Minibinder designs against UPF0178 protein E1O_11720

The binder covered a short strand and its neighbouring loops on UPF0178 protein E1O_11720 from Betaproteobacteria, a surface that mixed basic side chains, small nonpolar residues and accessible backbone. All structures and binding outcomes here came from models, and experiments might show something different.

Target sequence, possibly one domain of the protein: MTEAAAALSKDDPCIWVDADACPGVLRDVLFRAAERTRTRLTMVANKALRTPPSQFVRAVQVARGFDVADDAIVAALAPDDLVVTNDIPLAAQAIARGARVLDMRGSWVDDNTIGDRLATRDLLAELRDLGQASGGPAPLSQADRQAFANRLDQFLTAARR

Starting 94-residue binder: NHTDPIIVQDEGGAWAASFSFYDEEKKESVPLWNFHFAPGFTYKQVLEELMLAFEEDIEEAEEELEELGEEIPELERFLYQLKLAYEALEKEAQ

Modelled complex:
Amino acid sequence: MTEAAAALSKDDPCIWVDADACPGVLRDVLFRAAERTRTRLTMVANKALRTPPSQFVRAVQVARGFDVADDAIVAALAPDDLVVTNDIPLAAQAIARGARVLDMRGSWVDDNTIGDRLATRDLLAELRDLGQASGGPAPLSQADRQAFANRLDQFLTAARR
Amino acid sequence: NHTDPIIVQDEGGAWAASFSFYDEEKKESVPLWNFHFAPGFTYKQVLEELMLAFEEDIEEAEEELEELGEEIPELERFLYQLKLAYEALEKEAQ
Repeated sequence: MTEAAAALSKDDPCIWVDADACPGVLRDVLFRAAERTRTRLTMVANKALRTPPSQFVRAVQVARGFDVADDAIVAALAPDDLVVTNDIPLAAQAIARGARVLDMRGSWVDDNTIGDRLATRDLLAELRDLGQASGGPAPLSQADRQAFANRLDQFLTAARR
Repeated sequence: NHTDPIIVQDEGGAWAASFSFYDEEKKESVPLWNFHFAPGFTYKQVLEELMLAFEEDIEEAEEELEELGEEIPELERFLYQLKLAYEALEKEAQ
């Protein structure tokens, strides 16, 4: 515990993943990238996720409940960290604390884009209330996965400066 | 039977569960999976969540196996069609 913790710098940026909605293919991308760059990565979920043994990557189950996972991430996150999430309230809190936010389709989230995302969420909720919304969002495409991997690599490259 | 899982709680109340396989040829334990739990879980709750996780993964693996099983007859049908075409070419060459 102690020597391994001392080998990992607490000042280096790390990655926090809101894993309750994270597809397995993106979890694989995240695992490989974190291992390749020796970057700490923590997946936070309300159910247990199997993870390979790693000095850098772990998955932590938190109690089920509204905002429990979000609160855990916000409490642990530091400036310049990366948060991977589709959750708009979590994204806003992460940005306010100096972190970067990447959504599951490979788009950066910032103050400029949050309003558009709130409007889209509100519209979809209204359509579901009226019985007009279709099932869930479309599955991730190969292009989505490539966009996600590219932006993740951009973050990791910048963090190493 | 291989090694029993190791489930431990730290001083802060968080849990870690480690699963390993003993490799008889190498005579060593090979780590397979790790799980972590934030403070607040009881030991019974950790066991319940682990069982749920394995049950879900088993169900996913069974669905994948069934999908592959459905693909095999399709591949066999196309292979048969290709064999018929190939045999027709050999008959024309005689």

The target strand ran from Arg58 to Gln61, with loop residues Lys47 to Ser54 and Val62 to Arg64 completing the site. The binder's third strand and the loop after it paired with this backbone, while its first helix faced Lys47, Ala48, Arg50, Gln61 and Arg64. Mutations refer to the binder, and each design was compared with the parent sequence, the best one up to that point.

Design 1. p.Ser18Thr/p.Val30Ile/p.Leu32Thr was predicted to bind better than the starting sequence. Binder positions 18 and 30, in the second and third strands, had no stable target contact before or after, and Thr32 only grazed target Thr51, Pro52 and Pro53, as leucine had. Binder Asn34 lost one of its hydrogen bonds to Thr51, and Phe54 lost its contact with target Arg50. These contacts did not explain the gain, though the new β-branched residues may have steadied the sheet. All three mutations were carried forward.

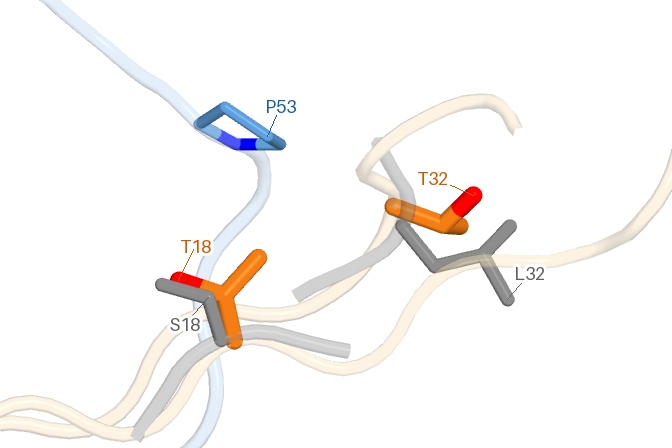
The p.Leu32Thr and p.Ser18Thr mutations with target Pro53, showing old side chains in gray, new ones in orange and the target in blue. In every panel, a dashed line is a polar contact in that particular model; the text follows the consensus of the predictions, so the two can differ.

Design 2. p.Ala38Gln/p.Glu49Asp underperformed badly in silico, and no reliable complex was obtained. In the binder's loop, Ala38 had made a backbone hydrogen bond with target Gln61 and rested against Val62. Helix residue Glu49 had hydrogen-bonded to Gln61 and formed a salt bridge with Arg64. Glutamine may have crowded the loop, or the shorter aspartate may have held its charge in a less suitable place.

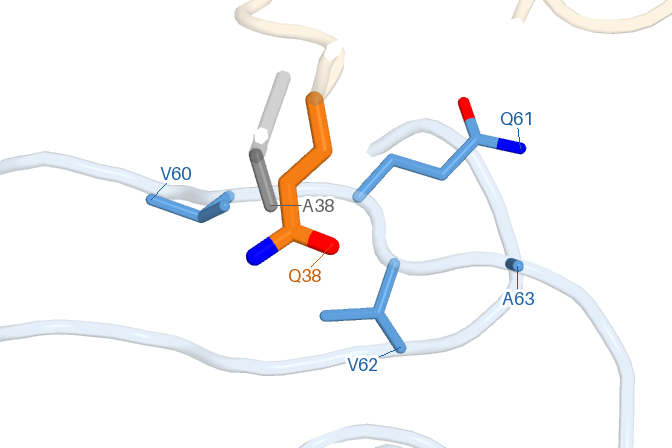
The p.Ala38Gln mutation beside target Val60, Gln61, Val62 and Ala63.

Design 3. p.Glu49Pro/p.Asp57Gln was predicted to bind about as well as the parent sequence, which was retained. Pro49 still touched target Gln61 but gave up the hydrogen bond and the Arg64 salt bridge. Further along the helix, Gln57 replaced a salt bridge to target Arg50 with a hydrogen bond. Binder Glu56 also lost its pairing with Lys47, and Phe37 its contact with Ala48, while binder Phe78 gained one with Arg50. The helix's salt bridges thus appeared dispensable here, unless the new contacts compensated.

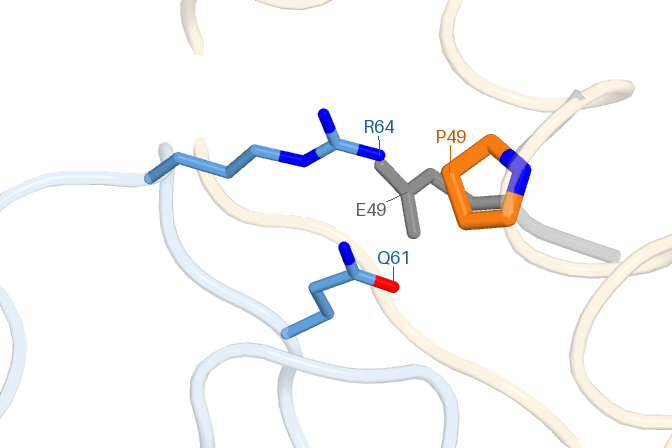
The p.Glu49Pro mutation with target Gln61 and Arg64.

Design 4. p.Ala38Gly/p.Phe41Tyr was expected to be a much weaker binder and could not be placed on the target with confidence. Glycine removed the methyl group next to target Val62 and probably loosened the loop. Tyrosine added a hydroxyl to a ring that had lain against target Gln61, Val62 and Ala63, where it may have lacked room or a partner.

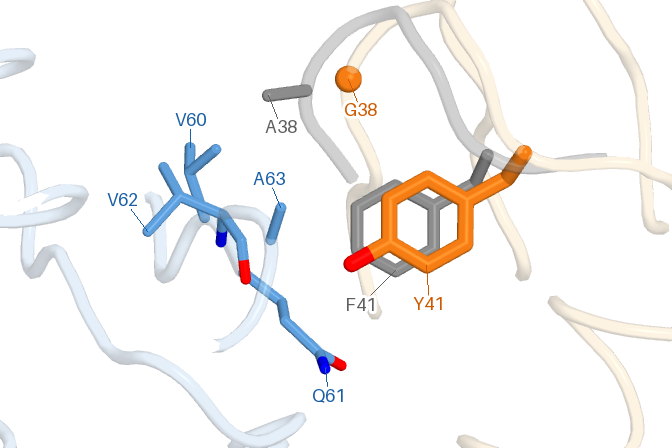
The p.Phe41Tyr and p.Ala38Gly mutations, laid onto the parent's pose, with target Val60 to Ala63.

Design 5. For p.Phe37Gln/p.Ala38Leu/p.Leu52Trp, predicted binding was far worse, with no dependable pose. Binder Phe37 had covered target Ala48 and Gln61 from the end of the third strand, and glutamine offered much less nonpolar surface. Leucine added bulk beside the backbone bond to Gln61, and tryptophan enlarged a helix position that had only brushed target Arg64. Any of these could have been responsible.

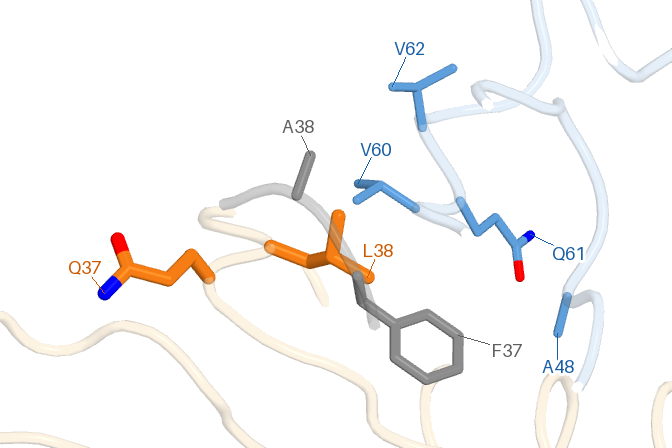
The p.Ala38Leu and p.Phe37Gln mutations, laid onto the parent's pose, with target Ala48, Val60, Gln61 and Val62.

Design 6. p.Trp33Glu/p.Phe41Leu underperformed by a wide margin in silico, leaving the binding position uncertain. Strand residue Trp33 had lain against target Arg50, and an indole ring suits both the aliphatic stem and the charged tip of arginine. Glutamate offered an opposite charge but no such flat surface. Leucine also removed the ring beside target Gln61 to Ala63, so both ends of the interface changed together.

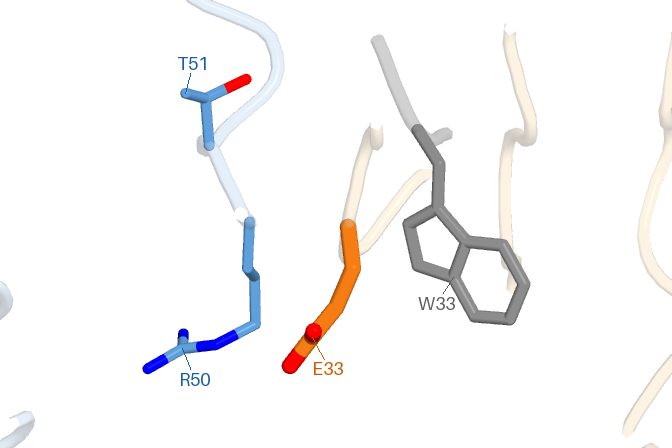
The p.Trp33Glu mutation next to target Arg50 and Thr51.

Design 7. p.Ala38Ile/p.Phe41Leu was predicted to bind worse, though by less than design 6, and likewise lacked a trustworthy pose. Both binder loop positions stayed hydrophobic, but isoleucine branched close to the backbone that had paired with target Gln61, and leucine was smaller than the ring it replaced. Hydrophobicity alone seemed insufficient around target Val62, where shape probably mattered too.

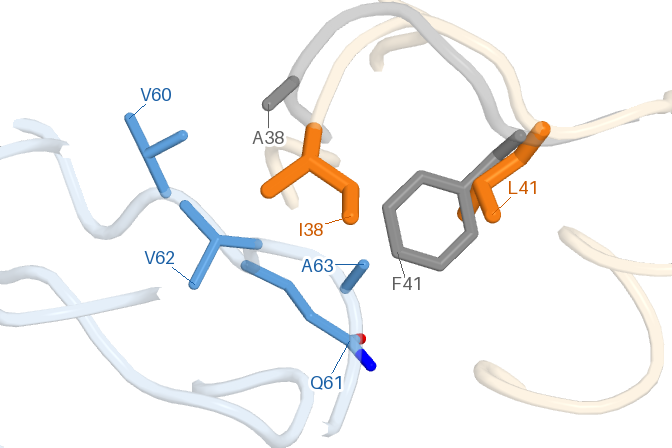
The p.Ala38Ile and p.Phe41Leu mutations, laid onto the parent's pose, with target Val60 to Ala63.

Design 8. A much weaker binder was expected from p.Phe37Tyr/p.Ala53Val/p.Asp57His, whose modelled complex was unreliable. Binder Phe37 and helix residue Ala53 had both touched target Ala48, so enlarging them may have overfilled that space. Histidine also removed the negative charge facing target Arg50, although design 3 had tolerated a neutral residue there.

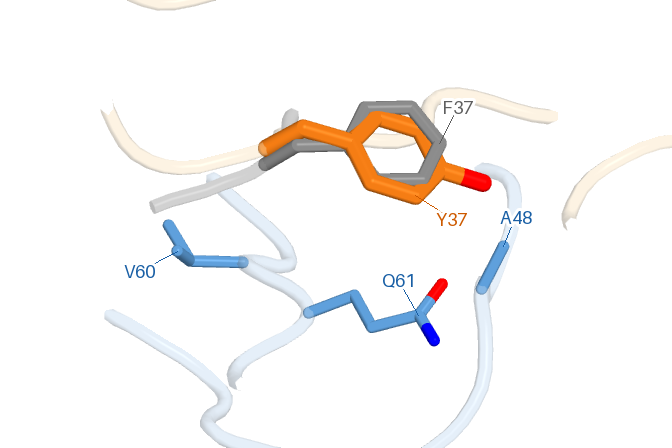
The p.Phe37Tyr mutation, laid onto the parent's pose, with target Ala48, Val60 and Gln61.

Design 9. p.Trp33Asn/p.His36Arg was predicted to bind far worse, and no convincing arrangement emerged. Asparagine removed the binder's indole from target Arg50. Binder His36 had been central to the strand pairing, with backbone hydrogen bonds to target Ala59 and Gln61 and contacts with Arg58 and Val60. Arginine could in principle keep those bonds, but Arg58 may have repelled it.

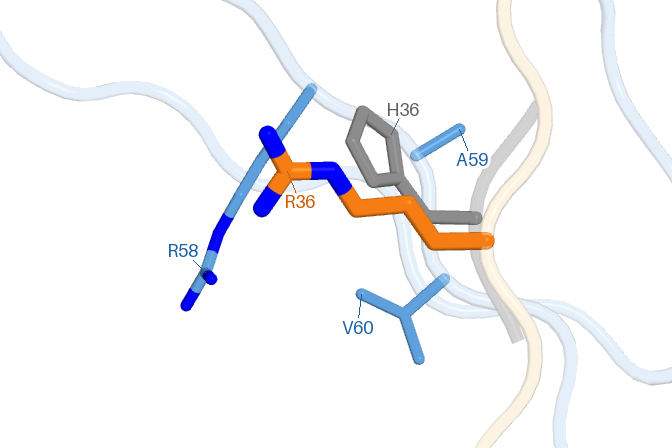
The p.His36Arg mutation against target Arg58, Ala59 and Val60.

Design 10. In silico, p.Phe35Arg/p.Glu56Gln underperformed severely and gave no credible pose. Strand residue Phe35 had nestled against target Ala48, Leu49 and Arg50, a largely nonpolar site where a positive charge was probably costly. Gln56 could not form the salt bridge with target Lys47, but design 3 had lost that pairing without a net penalty, making Arg35 the likelier cause.

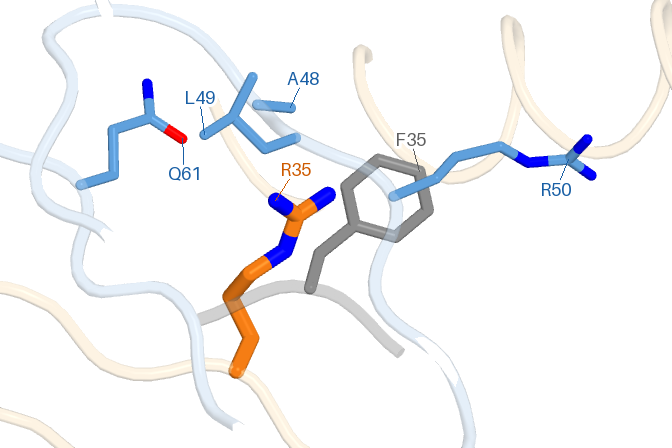
The p.Phe35Arg mutation among target Ala48, Leu49, Arg50 and Gln61.

Design 11. p.Glu49Arg/p.Ala53Val was expected to be a far weaker binder, and its placement was uncertain. The binder's helix now presented a positive charge where it had paired with target Arg64, which was plausibly more disruptive than the uncharged Pro49. Valine, shared with design 8, may also have crowded target Ala48.

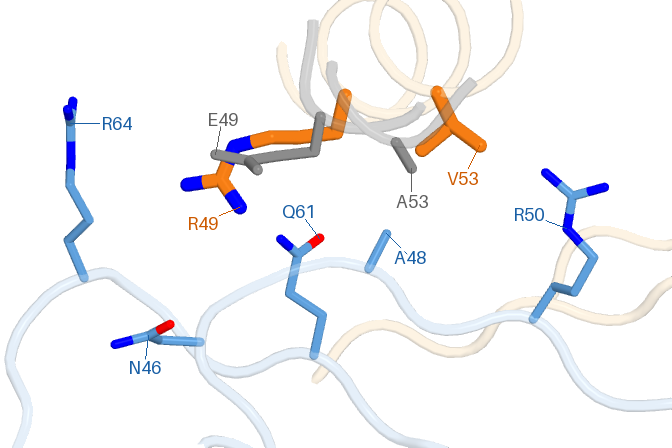
The p.Glu49Arg and p.Ala53Val mutations with target Asn46, Ala48, Arg50, Gln61 and Arg64.

Design 12. Predicted binding was much worse for p.Asn34Trp/p.Glu49Trp, with no well-supported complex. Binder Asn34 had paired through its backbone with target Thr51 and touched Pro53, while Glu49 had engaged Gln61 and Arg64. Large indoles at either position may have kept the backbones from meeting closely.

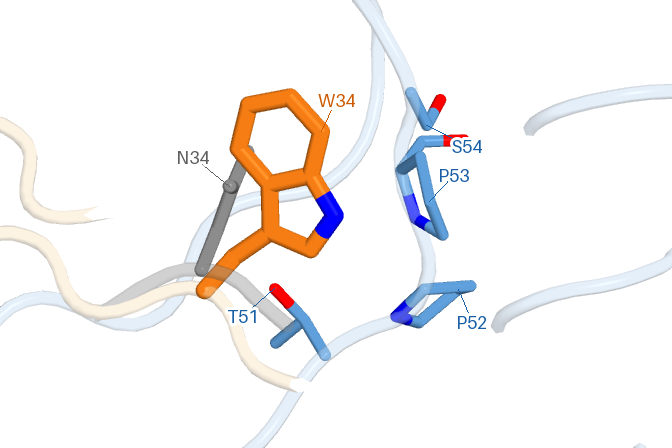
The p.Asn34Trp mutation beside the target loop from Thr51 to Ser54.

Design 13. p.Asn34His/p.Phe35Glu/p.Glu56Asp underperformed heavily in silico and did not settle into a reliable pose. Glutamate replaced the binder's ring against target Ala48, Leu49 and Arg50, and the nearby arginine may not have offset the cost of burying a carboxylate. Histidine added bulk near target Pro53, and aspartate shortened the reach toward Lys47, so the cause remained unresolved.

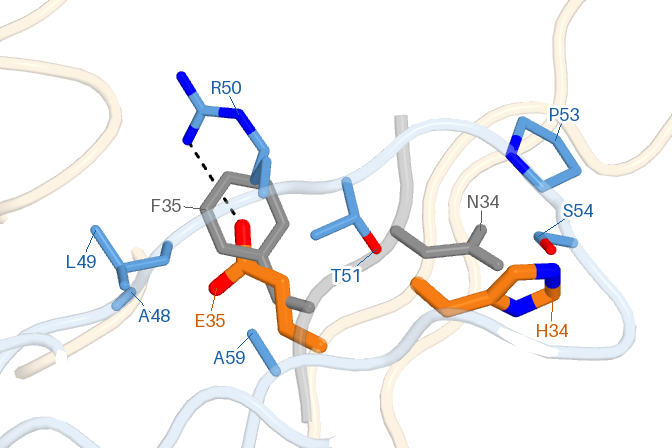
The p.Phe35Glu and p.Asn34His mutations with target Ala48 to Thr51, Pro53, Ser54 and Ala59.

Design 14. p.His2Phe/p.Arg77Gln was predicted to bind far better and became the parent sequence. Neither binder position, one in the N-terminal loop and the other in the second helix, made a lasting target contact before or after. Neighbouring Phe78 came to rest against target Arg50, and removing the charge at 77 may have eased the helix's approach to this basic surface. However, the same contact had appeared in design 3 without a net gain, so it did not fully explain the result, and neither mutation could be credited alone.

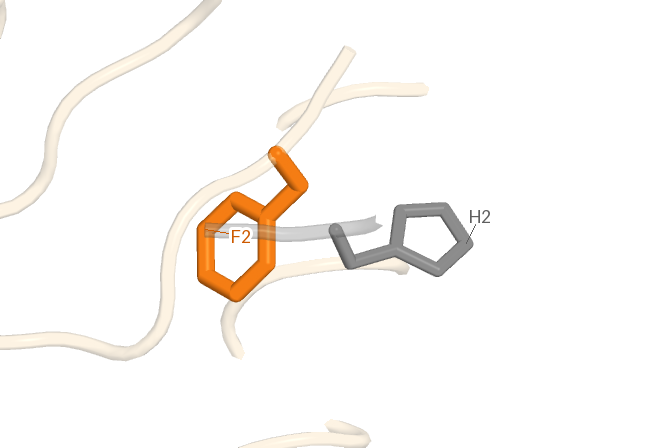
The p.His2Phe mutation, with no target residue near enough to be drawn.

Design 15. p.Phe35Met/p.Asp57Gln was expected to be a much weaker binder than the new parent sequence, and its pose was doubtful. Flexible methionine may have filled the space by target Ala48, Leu49 and Arg50 less well than a rigid ring. Gln57 gave up the salt bridge to Arg50, a change tolerated in design 3, though in a different background. Suspicion therefore leaned toward position 35.

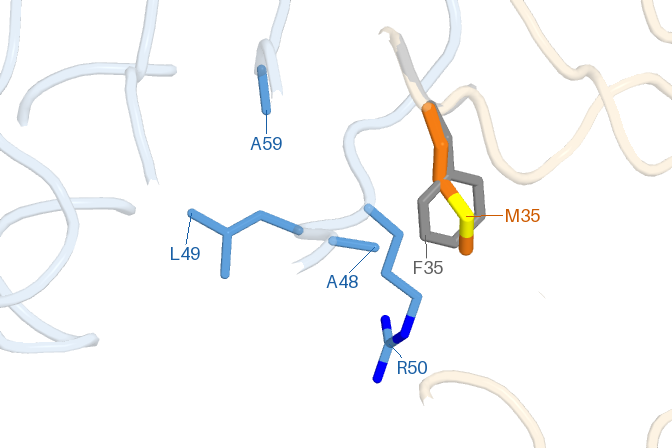
The p.Phe35Met mutation with target Ala48, Leu49, Arg50 and Ala59.

Design 16. p.Phe35Tyr/p.Phe41Ala/p.Phe78His underperformed greatly in silico. Tyr35 kept the contacts with target Ala48, Leu49 and Arg50, but Ala41 no longer held Gln61 to Ala63, and His78 only skimmed Arg50. Binder His36 lost its backbone bond to Ala59 and its contact with Arg58, and Asn34 left Pro53. New interactions, from binder Ala38 to target Gln61 and from Glu49 to Ala48, apparently did not make up for the lost aromatic packing and frayed strand pairing.

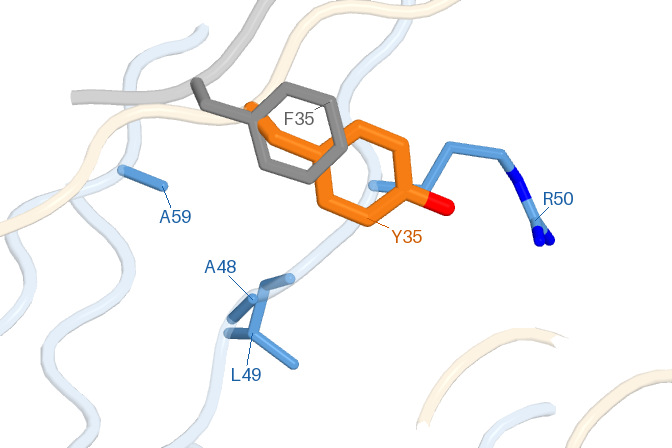
The p.Phe35Tyr mutation with target Ala48, Leu49, Arg50 and Ala59.

Design 17. p.Phe35Leu/p.His36Ile was predicted to bind worse. Both strand positions kept their target partners: Leu35 met Ala48, Leu49 and Arg50, while Ile36 met Arg58 and Val60 and preserved the backbone bonds to Ala59 and Gln61. Binder Phe54 regained contact with Arg50, and Ala53 lost Ala48. These modest shifts did not clearly explain the decline, though aliphatic side chains may have fitted less closely than the rings.

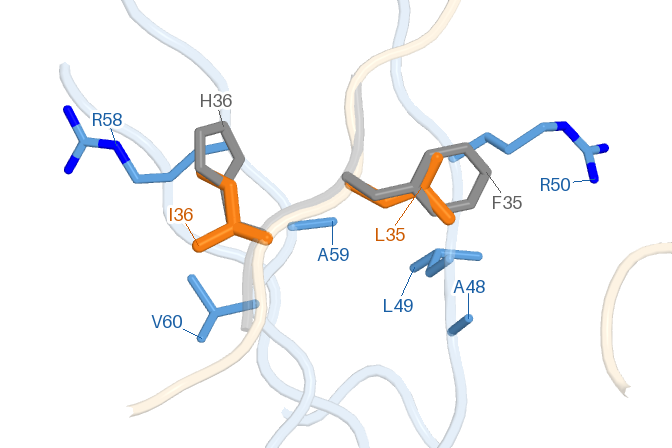
The p.His36Ile and p.Phe35Leu mutations with target Ala48 to Arg50 and Arg58 to Val60.

Design 14 was the best overall, with a confidently modelled interface and far better predicted binding than the start. It carried p.His2Phe/p.Ser18Thr/p.Val30Ile/p.Leu32Thr/p.Arg77Gln.

Final sequence: NFTDPIIVQDEGGAWAATFSFYDEEKKESIPTWNFHFAPGFTYKQVLEELMLAFEEDIEEAEEELEELGEEIPELEQFLYQLKLAYEALEKEAQ

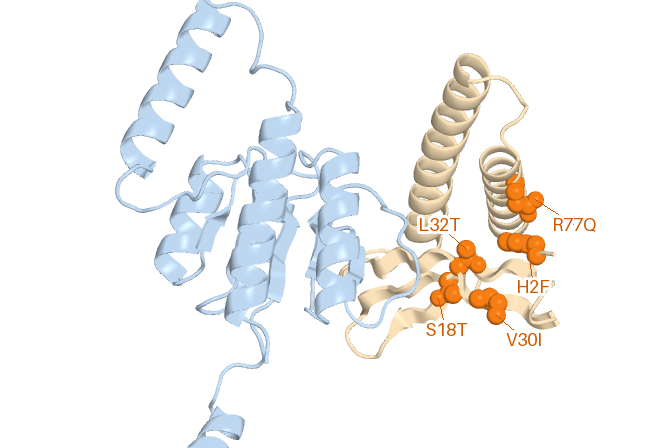
The final complex, with the target in pale blue, the binder in pale orange and side chains that differ from the start as orange spheres.

The predictions favored a binder whose backbone at positions 34, 36 and 38 paired with target Thr51, Ala59 and Gln61, with Asn34 beside Pro53 and His36 over Arg58 and Val60. Around that pairing they favored aromatic side chains: Trp33 and Phe78 against Arg50, Phe35 against Ala48 to Arg50, Phe37 against Ala48 and Gln61, and Phe41 against Gln61 to Ala63. Alanine was preferred at binder positions 38 and 53. Acidic residues at 49, 56 and 57 complemented target Arg64, Lys47 and Arg50, but their salt bridges appeared less essential.

Because mutations always came in combination, these preferences remained inferences. The models disfavored designs that put a charge of either sign at 35, placed arginine at 36 or 49, added bulk at 34, 38 or 53, or replaced the central aromatic residues. The predicted gains came from keeping that core intact and changing positions with little or no direct target contact.